Shaping a nanobody interface against a DUF2283 protein

A site that mixes greasy side chains, charges and exposed backbone poses a chemical problem: a binder must cover the nonpolar patches while replacing the water it strips from the polar groups. The target here, a DUF2283 domain-containing protein from Gammaproteobacteria, offered such a surface across several strands and loops.

Target sequence: MKKHAVERQFRVFYRDYANNVAISSAQPEALAAGRLAPLAERLLTERDNFLGIVDTEDTILQCYLDDDGNSVALELVFPEAHGCLRQRVPRSQALALLDDLPDTFDANLLHGAQYID

Starting nanobody: QVQLQESGGGLVQAGGSLRLSCAASGTILSDNTTGWYRQAPGKEREFVATIWNDGSTKYADSVKGRFTISRDNAKNTVYLQMNSLKPEDTAVYYCAVAVFENRIRFYWGQGTQVTVSS

Backbone model:
């Protein structure tokens, strides 16, 4: 007798230039939570790639590789905001965050982030 | 290249009305989220109103019932109708758009002055 756990899902948008894939932020697509960190690990190898993750409240966490090729910019965007909370972290810290995201995002997700407009 | 141009500000007596316009080029406002913000001298910029791509809206409590945000898709322009103006509405008003195409990016107009005299 076997139970199926319902896997948590997020909506994602991203650009993958190596594979010519573009999932628009206007029409994000469902992805299982366990697939976020592997996807980010692949995407965060080129500066022009990015990954955006949308929670159930339409709050967005988006990430992209910084110019130094080692740091990741994490940006939190609330539905009515016209700016973001930004934090720059080592790539390994960004991947760890993505592997353990809460169902909804708030400002505490990026403790010490600065508002950028 | 996204550009926003505000217009319609000016001097008005308390109780009066103004309509602000925000004309956009380089993006389609009906695909995106557009808002109005204001900044009075010596104060932080504050939220006034937002209109989302589906036409839903949100307002700051201080302006509910007096201000209306709307969009004319044919003109690619967002409006702020401001009625029953008060001296405390005096500020520079900015429009801003959050663009939903790639990574979310933000663009701001240069602002338009609204002065409400008592």
């Amino acid at each position: 007798m076997k139970k199926h756990a319902v896997e948590r899902q997020f909506r994602v948008f991203y650009r993958d230039y190596a594979n010519n894939v573009a999932i628009s932020s206007a029409q994000p697509e469902a992805l299982a939570a366990g697939r976020l960190a592997p996807l980010a690990e692949r995407l965060l190898t080129e500066r022009d790639n990015f990954l955006g993750i949308v929670d159930t409240e339409d709050t967005i966490l988006q990430c992209y590789l910084d110019d130094d090729g080692n740091s990741v910019a994490l940006e939190l965007v609330f539905p009515e905001a016209h700016g973001c909370l930004r934090q720059r972290v080592p790539r390994s810290q960004a991947l760890a965050l993505l592997d353990d995201l809460p169902d909804t995002f708030d400002a505490n997700l990026l403790h010490g982030a600065q508002y950028i407009d | 290249q996204v550009q926003l141009q505000e217009s319609g500000g000016g001097l008005v007596q308390a109780g009066g009305s103004l309509r602000l316009s925000c004309a956009a080029s380089g993006t389609i406002l009906s695909d995106n989220t557009t808002g109005w913000y204001r900044q009075a001298p010596g104060k932080e910029r504050e939220f006034v109103a937002t209109i989302w791509n589906d036409g839903s809206t949100k307002y700051a409590d201080s302006v509910k019932g007096r201000f209306t945000i709307s969009r004319d898709n044919a003109k690619n322009t967002v409006y702020l109708q401001m009625n029953s103006l008060k001296p405390e509405d005096t500020a520079v008003y900015y429009c801003a758009v959050a663009v939903f195409e790639n990574r979310i990016r933000f663009y701001w107009g240069q602002g338009t002055q609204v002065t409400v005299s008592s």

All structures and outcomes came from computation, and none was confirmed by experiment. Numbering runs sequentially along each chain, without an antibody scheme.

At the start, the nanobody's third binding loop, CDR3, lay across the target's strands, while CDR1, CDR2 and framework residues gathered around the target loop from Pro79 to Gly83. Each step mutated the template, meaning the best nanobody so far, and was compared with it.

Step 1. F100M+F106L changed two CDR3 rings: Phe100 rested on the target's Ser25 and Ala26, and Phe106 on its Val77, His82, Gly83 and Cys84. Against the template, the pair sharply lowered predicted affinity. No reliable complex emerged. Both replacements were hydrophobic, so greasiness alone seemed insufficient at one position or both.

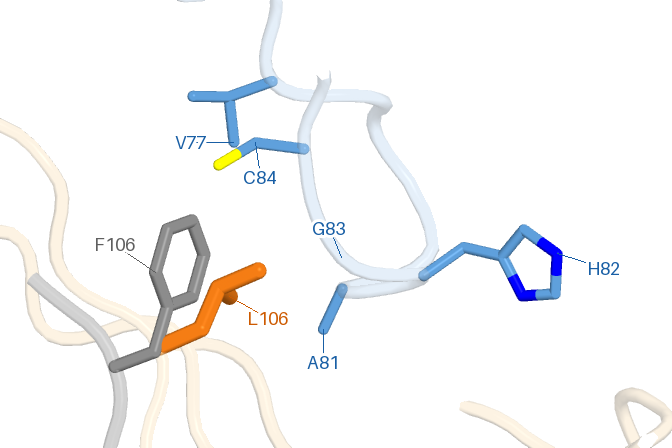
F106L beside the target's Val77, His82 and Cys84, with the old side chain gray, the new one orange and target residues blue. Each close-up shows one of several predicted models, with close polar atoms joined by dashes; the text counts only contacts that most of the models share.

Step 2. E101A+F106R altered Glu101, whose backbone hydrogen-bonded to the target's Ser24 and Ser25, and again the Phe106 ring. Predicted binding worsened greatly, and the nanobody's placement became uncertain. Alanine could in principle have kept the backbone bonds, making a charge in the ring's largely nonpolar seat the likelier, though unproven, culprit.

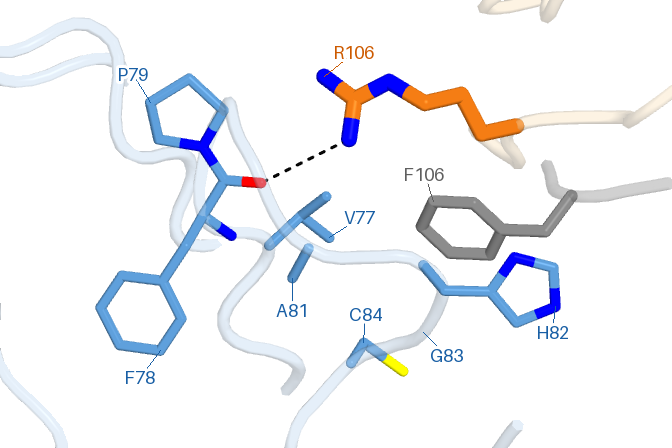
F106R near the target's Val77, Phe78, His82 and Cys84.

Step 3. A98S+F106T combined a change at Ala98, which only grazed the target's Ala81 and His82, with another at Phe106. The variant was predicted to be a far weaker binder than the template, with no trustworthy pose. Threonine was probably too small to cover the ring's patch, although the serine may have contributed.

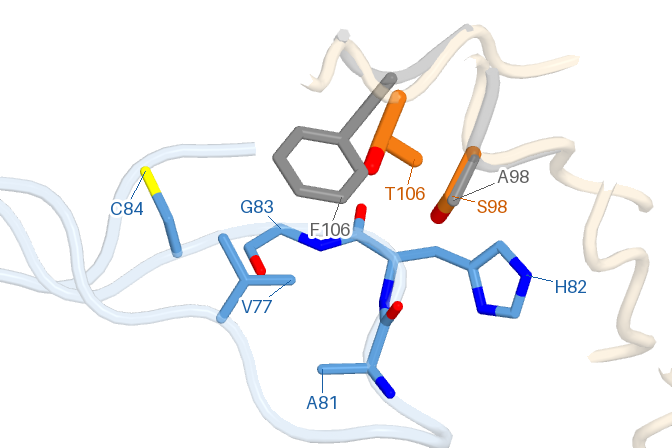
A98S+F106T laid onto the template's pose, near the target's Val77, Ala81 and His82.

Step 4. T33S+K58I replaced CDR1's Thr33, whose backbone bonded to the target's His82, and CDR2's Lys58, which formed a salt bridge with the target's Glu80. The modelled interaction was badly undermined, leaving no dependable structure. Isoleucine could not pair with a carboxylate and serine lacked threonine's methyl group, but their effects could not be separated.

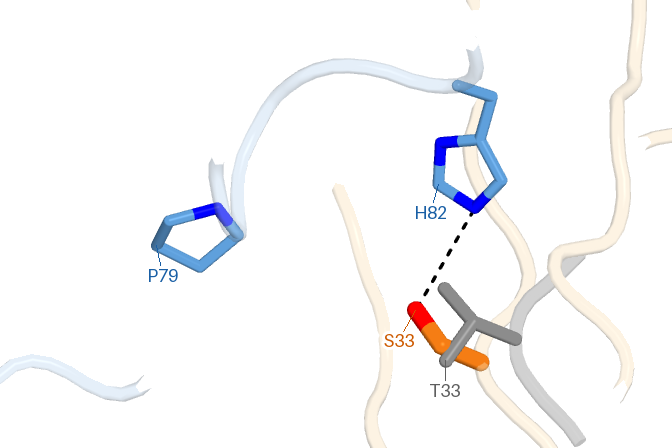
T33S beside the target's Pro79 and His82.

Step 5. K58P changed only the lysine paired with the target's Glu80. The variant showed a large loss of predicted affinity and could not be docked with confidence. Like isoleucine, proline lacked the lysine's reach and charge, and it may also have distorted the nanobody's backbone.

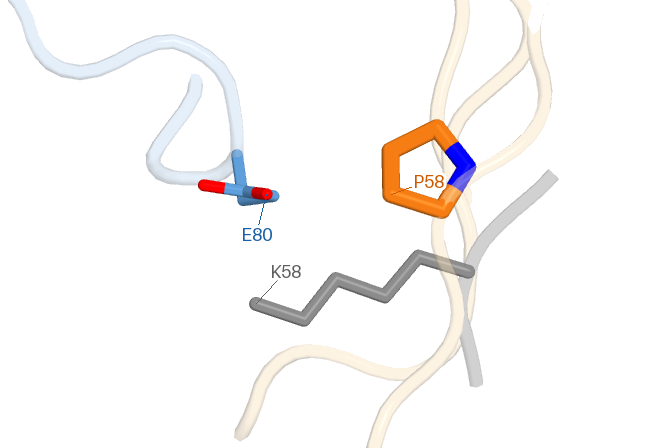
K58P opposite the target's Glu80.

Step 6. R103L replaced CDR3's Arg103, which lay against the target's Phe50, Gln62 and Tyr64 and formed a salt bridge with its Glu75. Relative to the template, the mutation raised predicted affinity, and it was carried forward. Leucine kept the packing, while the nanobody's Arg105 took over the bridge to Glu75, despite coming close to the target's like-charged Arg86. The aromatic patch probably suited a compact nonpolar side chain, with a neighbor supplying the charge.

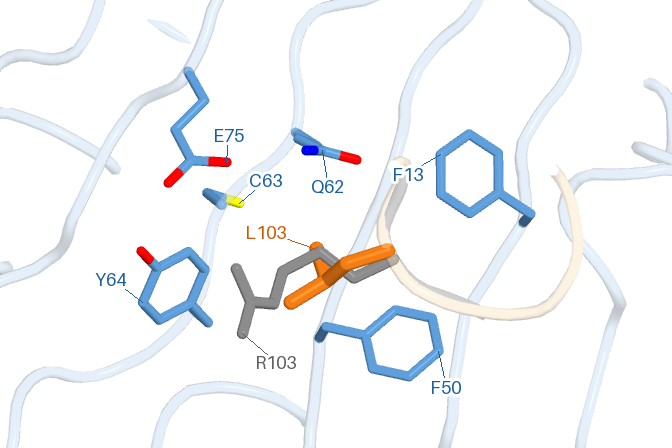
R103L among the target's Phe50, Gln62, Tyr64 and Glu75.

Step 7. N102D+L103R changed Asn102, which touched the target's Phe50 and bonded through its backbone to the target's Ser25, and returned the new Leu103 to arginine. Predicted binding worsened. Asp102 gained a salt bridge with the target's Arg15, and Arg103 reclaimed the target's Glu75 from the nanobody's Arg105. The added charge pairing evidently did not compensate for giving up leucine, though aspartate's own effect was not isolated.

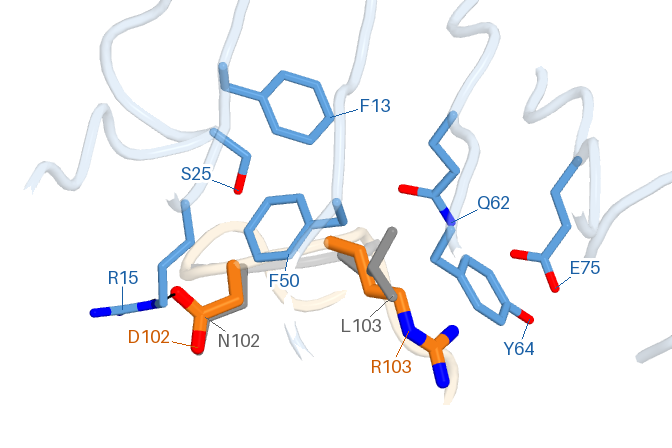
N102D+L103R near the target's Arg15, Phe50, Tyr64 and Glu75.

Step 8. N102D+L103G altered the same two residues, both in contact with the target's Phe50. Set against the template, this was a much weaker binder in the prediction, and its orientation was unresolved. Since aspartate had allowed a defined complex alongside arginine, glycine probably did the added harm by uncovering the aromatic patch and loosening the loop.

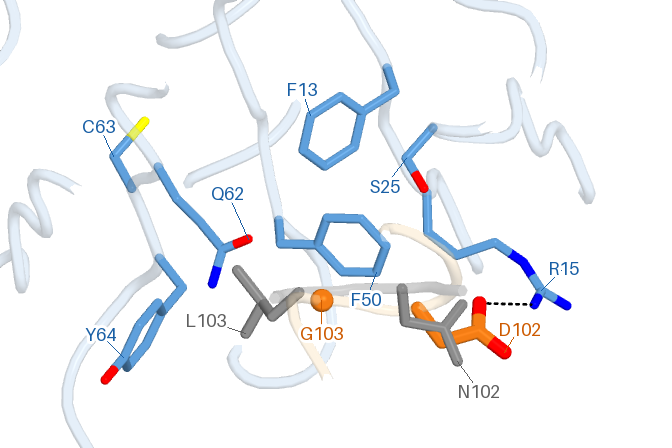
N102D+L103G near the target's Arg15, Phe50, Gln62 and Tyr64.

Step 9. A96T+L103W enlarged both Ala96, which just brushed the target's His82, and Leu103 on the aromatic patch. Together they severely undermined the computed interaction. No convincing arrangement was found, and crowding at either position was plausible.

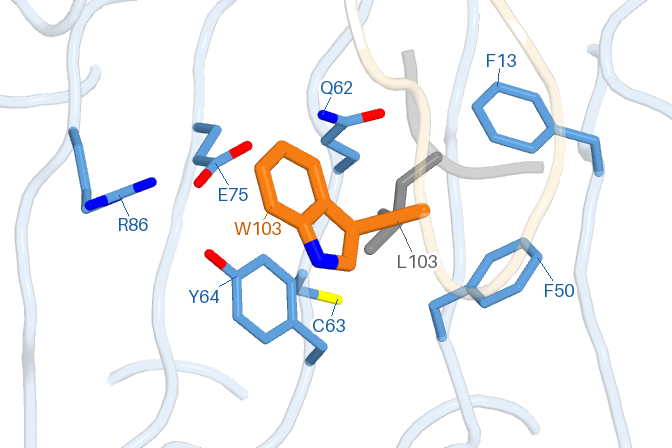
L103W among the target's Phe50, Gln62, Tyr64 and Glu75.

Step 10. T50R+L103R put arginines in place of CDR2's Thr50, at the fringe of the target's Glu80, and Leu103. The result was a steep drop in predicted affinity, without a credible pose. Arg103 had been accommodated before, so suspicion fell on Arg50, perhaps too bulky despite the opposite charge nearby.

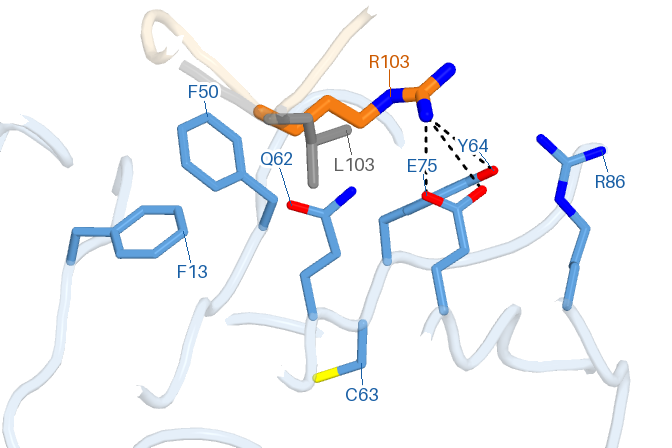
L103R beside the target's Phe50, Tyr64, Glu75 and Arg86.

Step 11. I104Y replaced CDR3's Ile104, which nestled against the target's Phe13, Ile60 and Gln62 and made a backbone hydrogen bond to that glutamine. This single mutation greatly lowered predicted affinity from the template's level. The binding geometry became unclear, suggesting that a long ring with a polar tip fitted poorly where a compact hydrocarbon had sat.

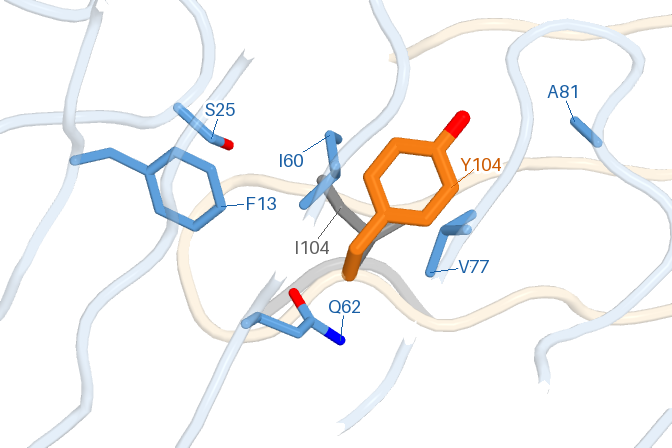
I104Y among the target's Phe13, Ile60 and Gln62.

Step 12. N102I+F106H changed Asn102, beside the target's Ser25 and Phe50, and Phe106, over its Val77 and Cys84. Modelled binding deteriorated markedly, and no firm placement remained. Histidine kept a ring but a smaller, more polar one. That fitted a preference for phenylalanine, although position 106 was never changed alone.

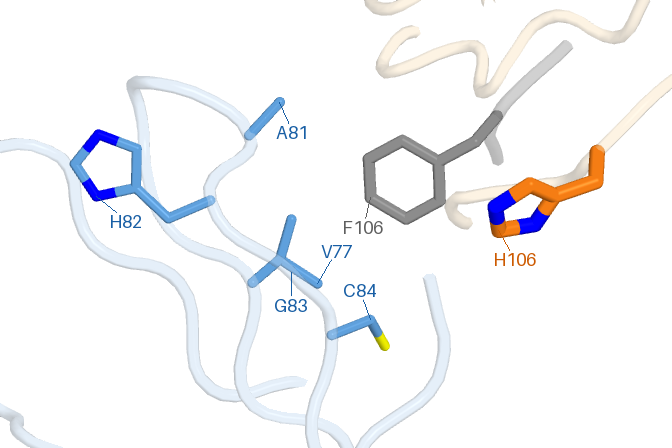
F106H beside the target's Val77, His82 and Cys84.

Step 13. N102R+I104N replaced Asn102 and Ile104, which touched the target's Phe50 and Phe13 respectively. The variant was expected to bind far more weakly than the template and yielded no reliable model. Arginine may have been repelled by the target's Arg15, and asparagine would have put a polar amide on a greasy patch.

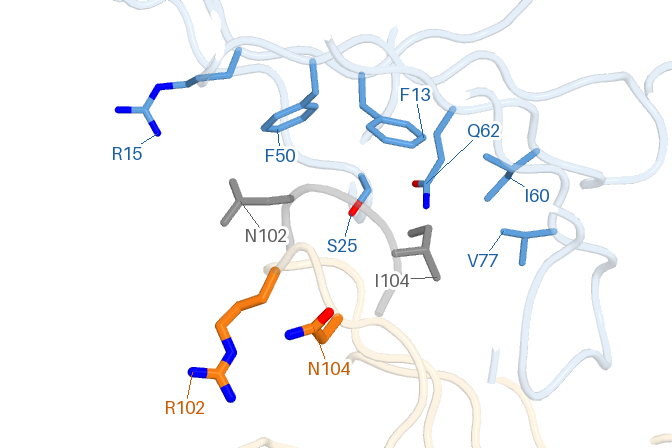
N102R+I104N laid onto the template's pose, near the target's Phe13, Arg15, Phe50 and Ile60.

Step 14. T50H changed only Thr50, which had little contact with the target's Glu80. The mutation undermined the predicted interaction. Histidine packed against Glu80, but the nanobody's Trp52 lost its hydrogen bond to the backbone of the target's Pro79. As suspected with arginine, a larger side chain here may have disturbed the fit around this loop.

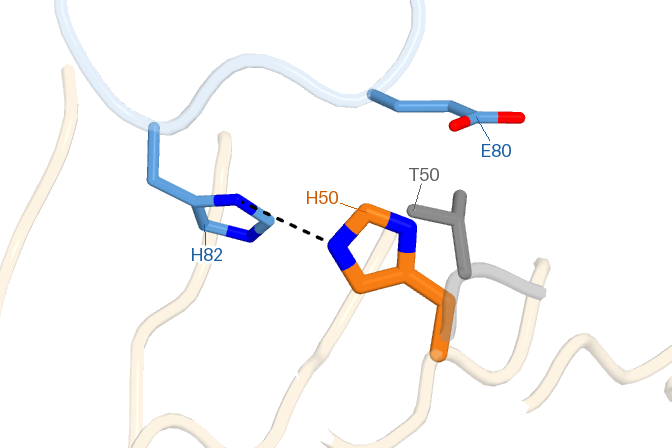
T50H beside the target's Glu80 and His82.

Step 15. T33V+W52F replaced Thr33, by then only skimming the target's Pro79, and Trp52, which lay on the target's Pro79 and Glu80 and bonded to the proline's backbone. The variant gained predicted affinity and became the template. Phe52 kept the packing without the hydrogen bond, and Val33's backbone bonded to the target's His82. The nanobody's Thr50 now bonded to the backbone of Glu80, and its Lys58 packed against that residue. The loop may have seated more closely, but neither mutation could be credited alone.

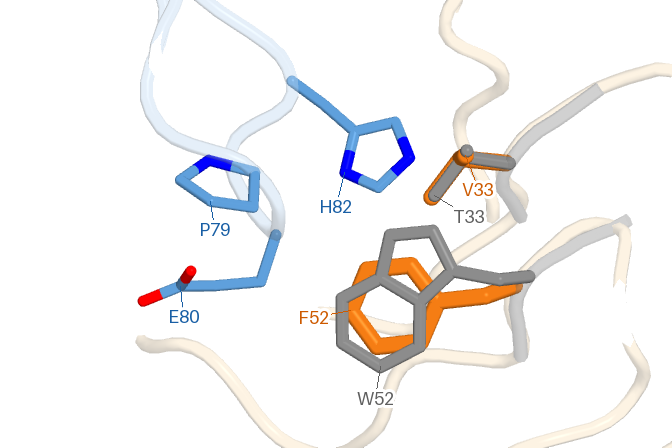
T33V+W52F around the target's Pro79, Glu80 and His82.

Step 16. V33G+L103I changed Val33, bonded to the target's His82, and Leu103, on its Phe50, Gln62 and Tyr64. Compared with the template, the pair cut predicted affinity drastically. Isoleucine retained leucine's partners, but Gly33 made no steady contact. The nanobody's Tyr37 and Thr50 lost their bonds to the backbone of the target's Glu80, and Lys58 its packing there. This pattern suggested that glycine loosened the hold on the loop, without clearing isoleucine.

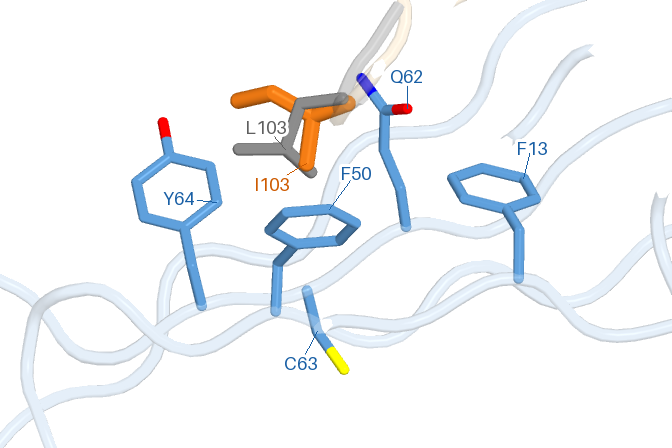
L103I against the target's Phe50, Gln62 and Tyr64.

Step 17. E101P replaced Glu101, whose backbone paired with the target's Ser24 and Ser25. Predicted binding became much worse, with no well-defined complex. Proline lacks an amide hydrogen and restricts the chain, either of which could have broken that pairing. Loss of the glutamate side chain, shared with the earlier alanine variant, may also have mattered.

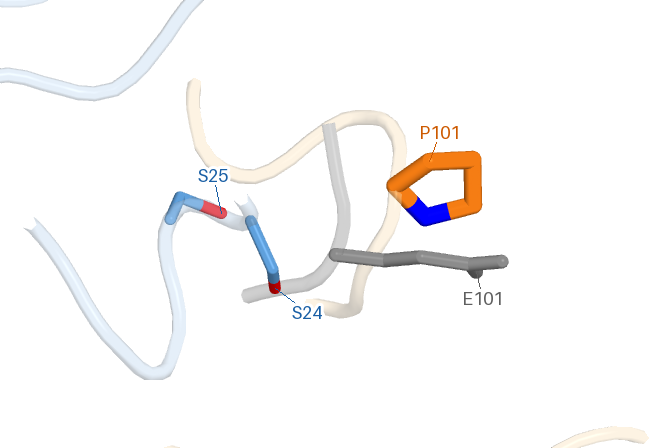
E101P laid onto the template's pose, beside the target's Ser24 and Ser25.

Step 18. L103D replaced the leucine covering the target's Phe50, Gln62 and Tyr64. Next to the template, this was a far poorer binder by prediction, and its position was indeterminate. A short carboxylate probably suited neither the aromatic surface nor the target's nearby Glu75.

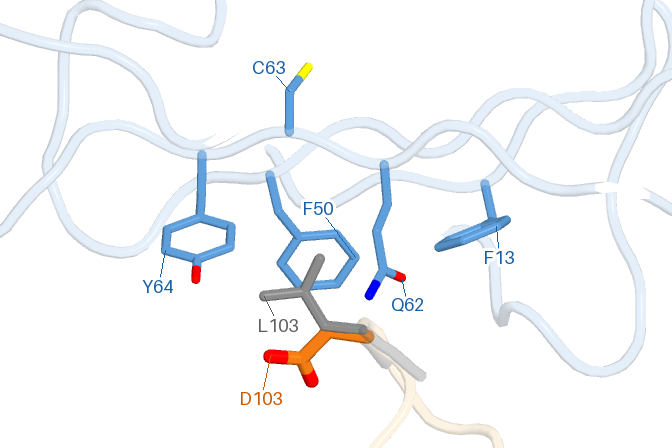
L103D laid onto the template's pose, near the target's Phe50, Gln62 and Tyr64.

The best design overall carried T33V+W52F+R103L. It had a confidently modelled interface and was predicted to bind far better than the starting nanobody.

Final nanobody: QVQLQESGGGLVQAGGSLRLSCAASGTILSDNVTGWYRQAPGKEREFVATIFNDGSTKYADSVKGRFTISRDNAKNTVYLQMNSLKPEDTAVYYCAVAVFENLIRFYWGQGTQVTVSS

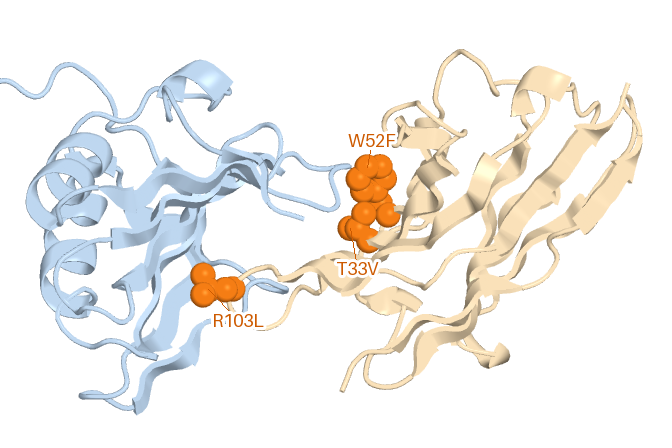
The whole final complex, with the target pale blue, the nanobody pale orange and side chains that differ from the start as orange spheres.

Across the target's strands, the predictions favored closely fitting nonpolar side chains from CDR3: Leu103 on the target's Phe50 and Tyr64, Ile104 on its Phe13 and Ile60, and Phe106 on its Val77 and Cys84. The nanobody's Arg105 paired with the target's Glu75, while Phe100 and the backbone at 101 and 102 held the loop around the target's Ser25.

Around the target's Pro79, Glu80 and His82, the predictions favored Val33 together with Phe52, a small Thr50 and a retained Lys58. Framework Tyr37 and Trp108, never varied, clasped that histidine, and the nanobody's Arg45 paired with the target's Asp117.

The predictions disfavored proline at nanobody positions 58 and 101, aspartate at 103, tyrosine at 104 and added bulk at 50. Glycine at 33 or 103 and replacements for Phe106 also looked best avoided, though that evidence came only from paired mutations.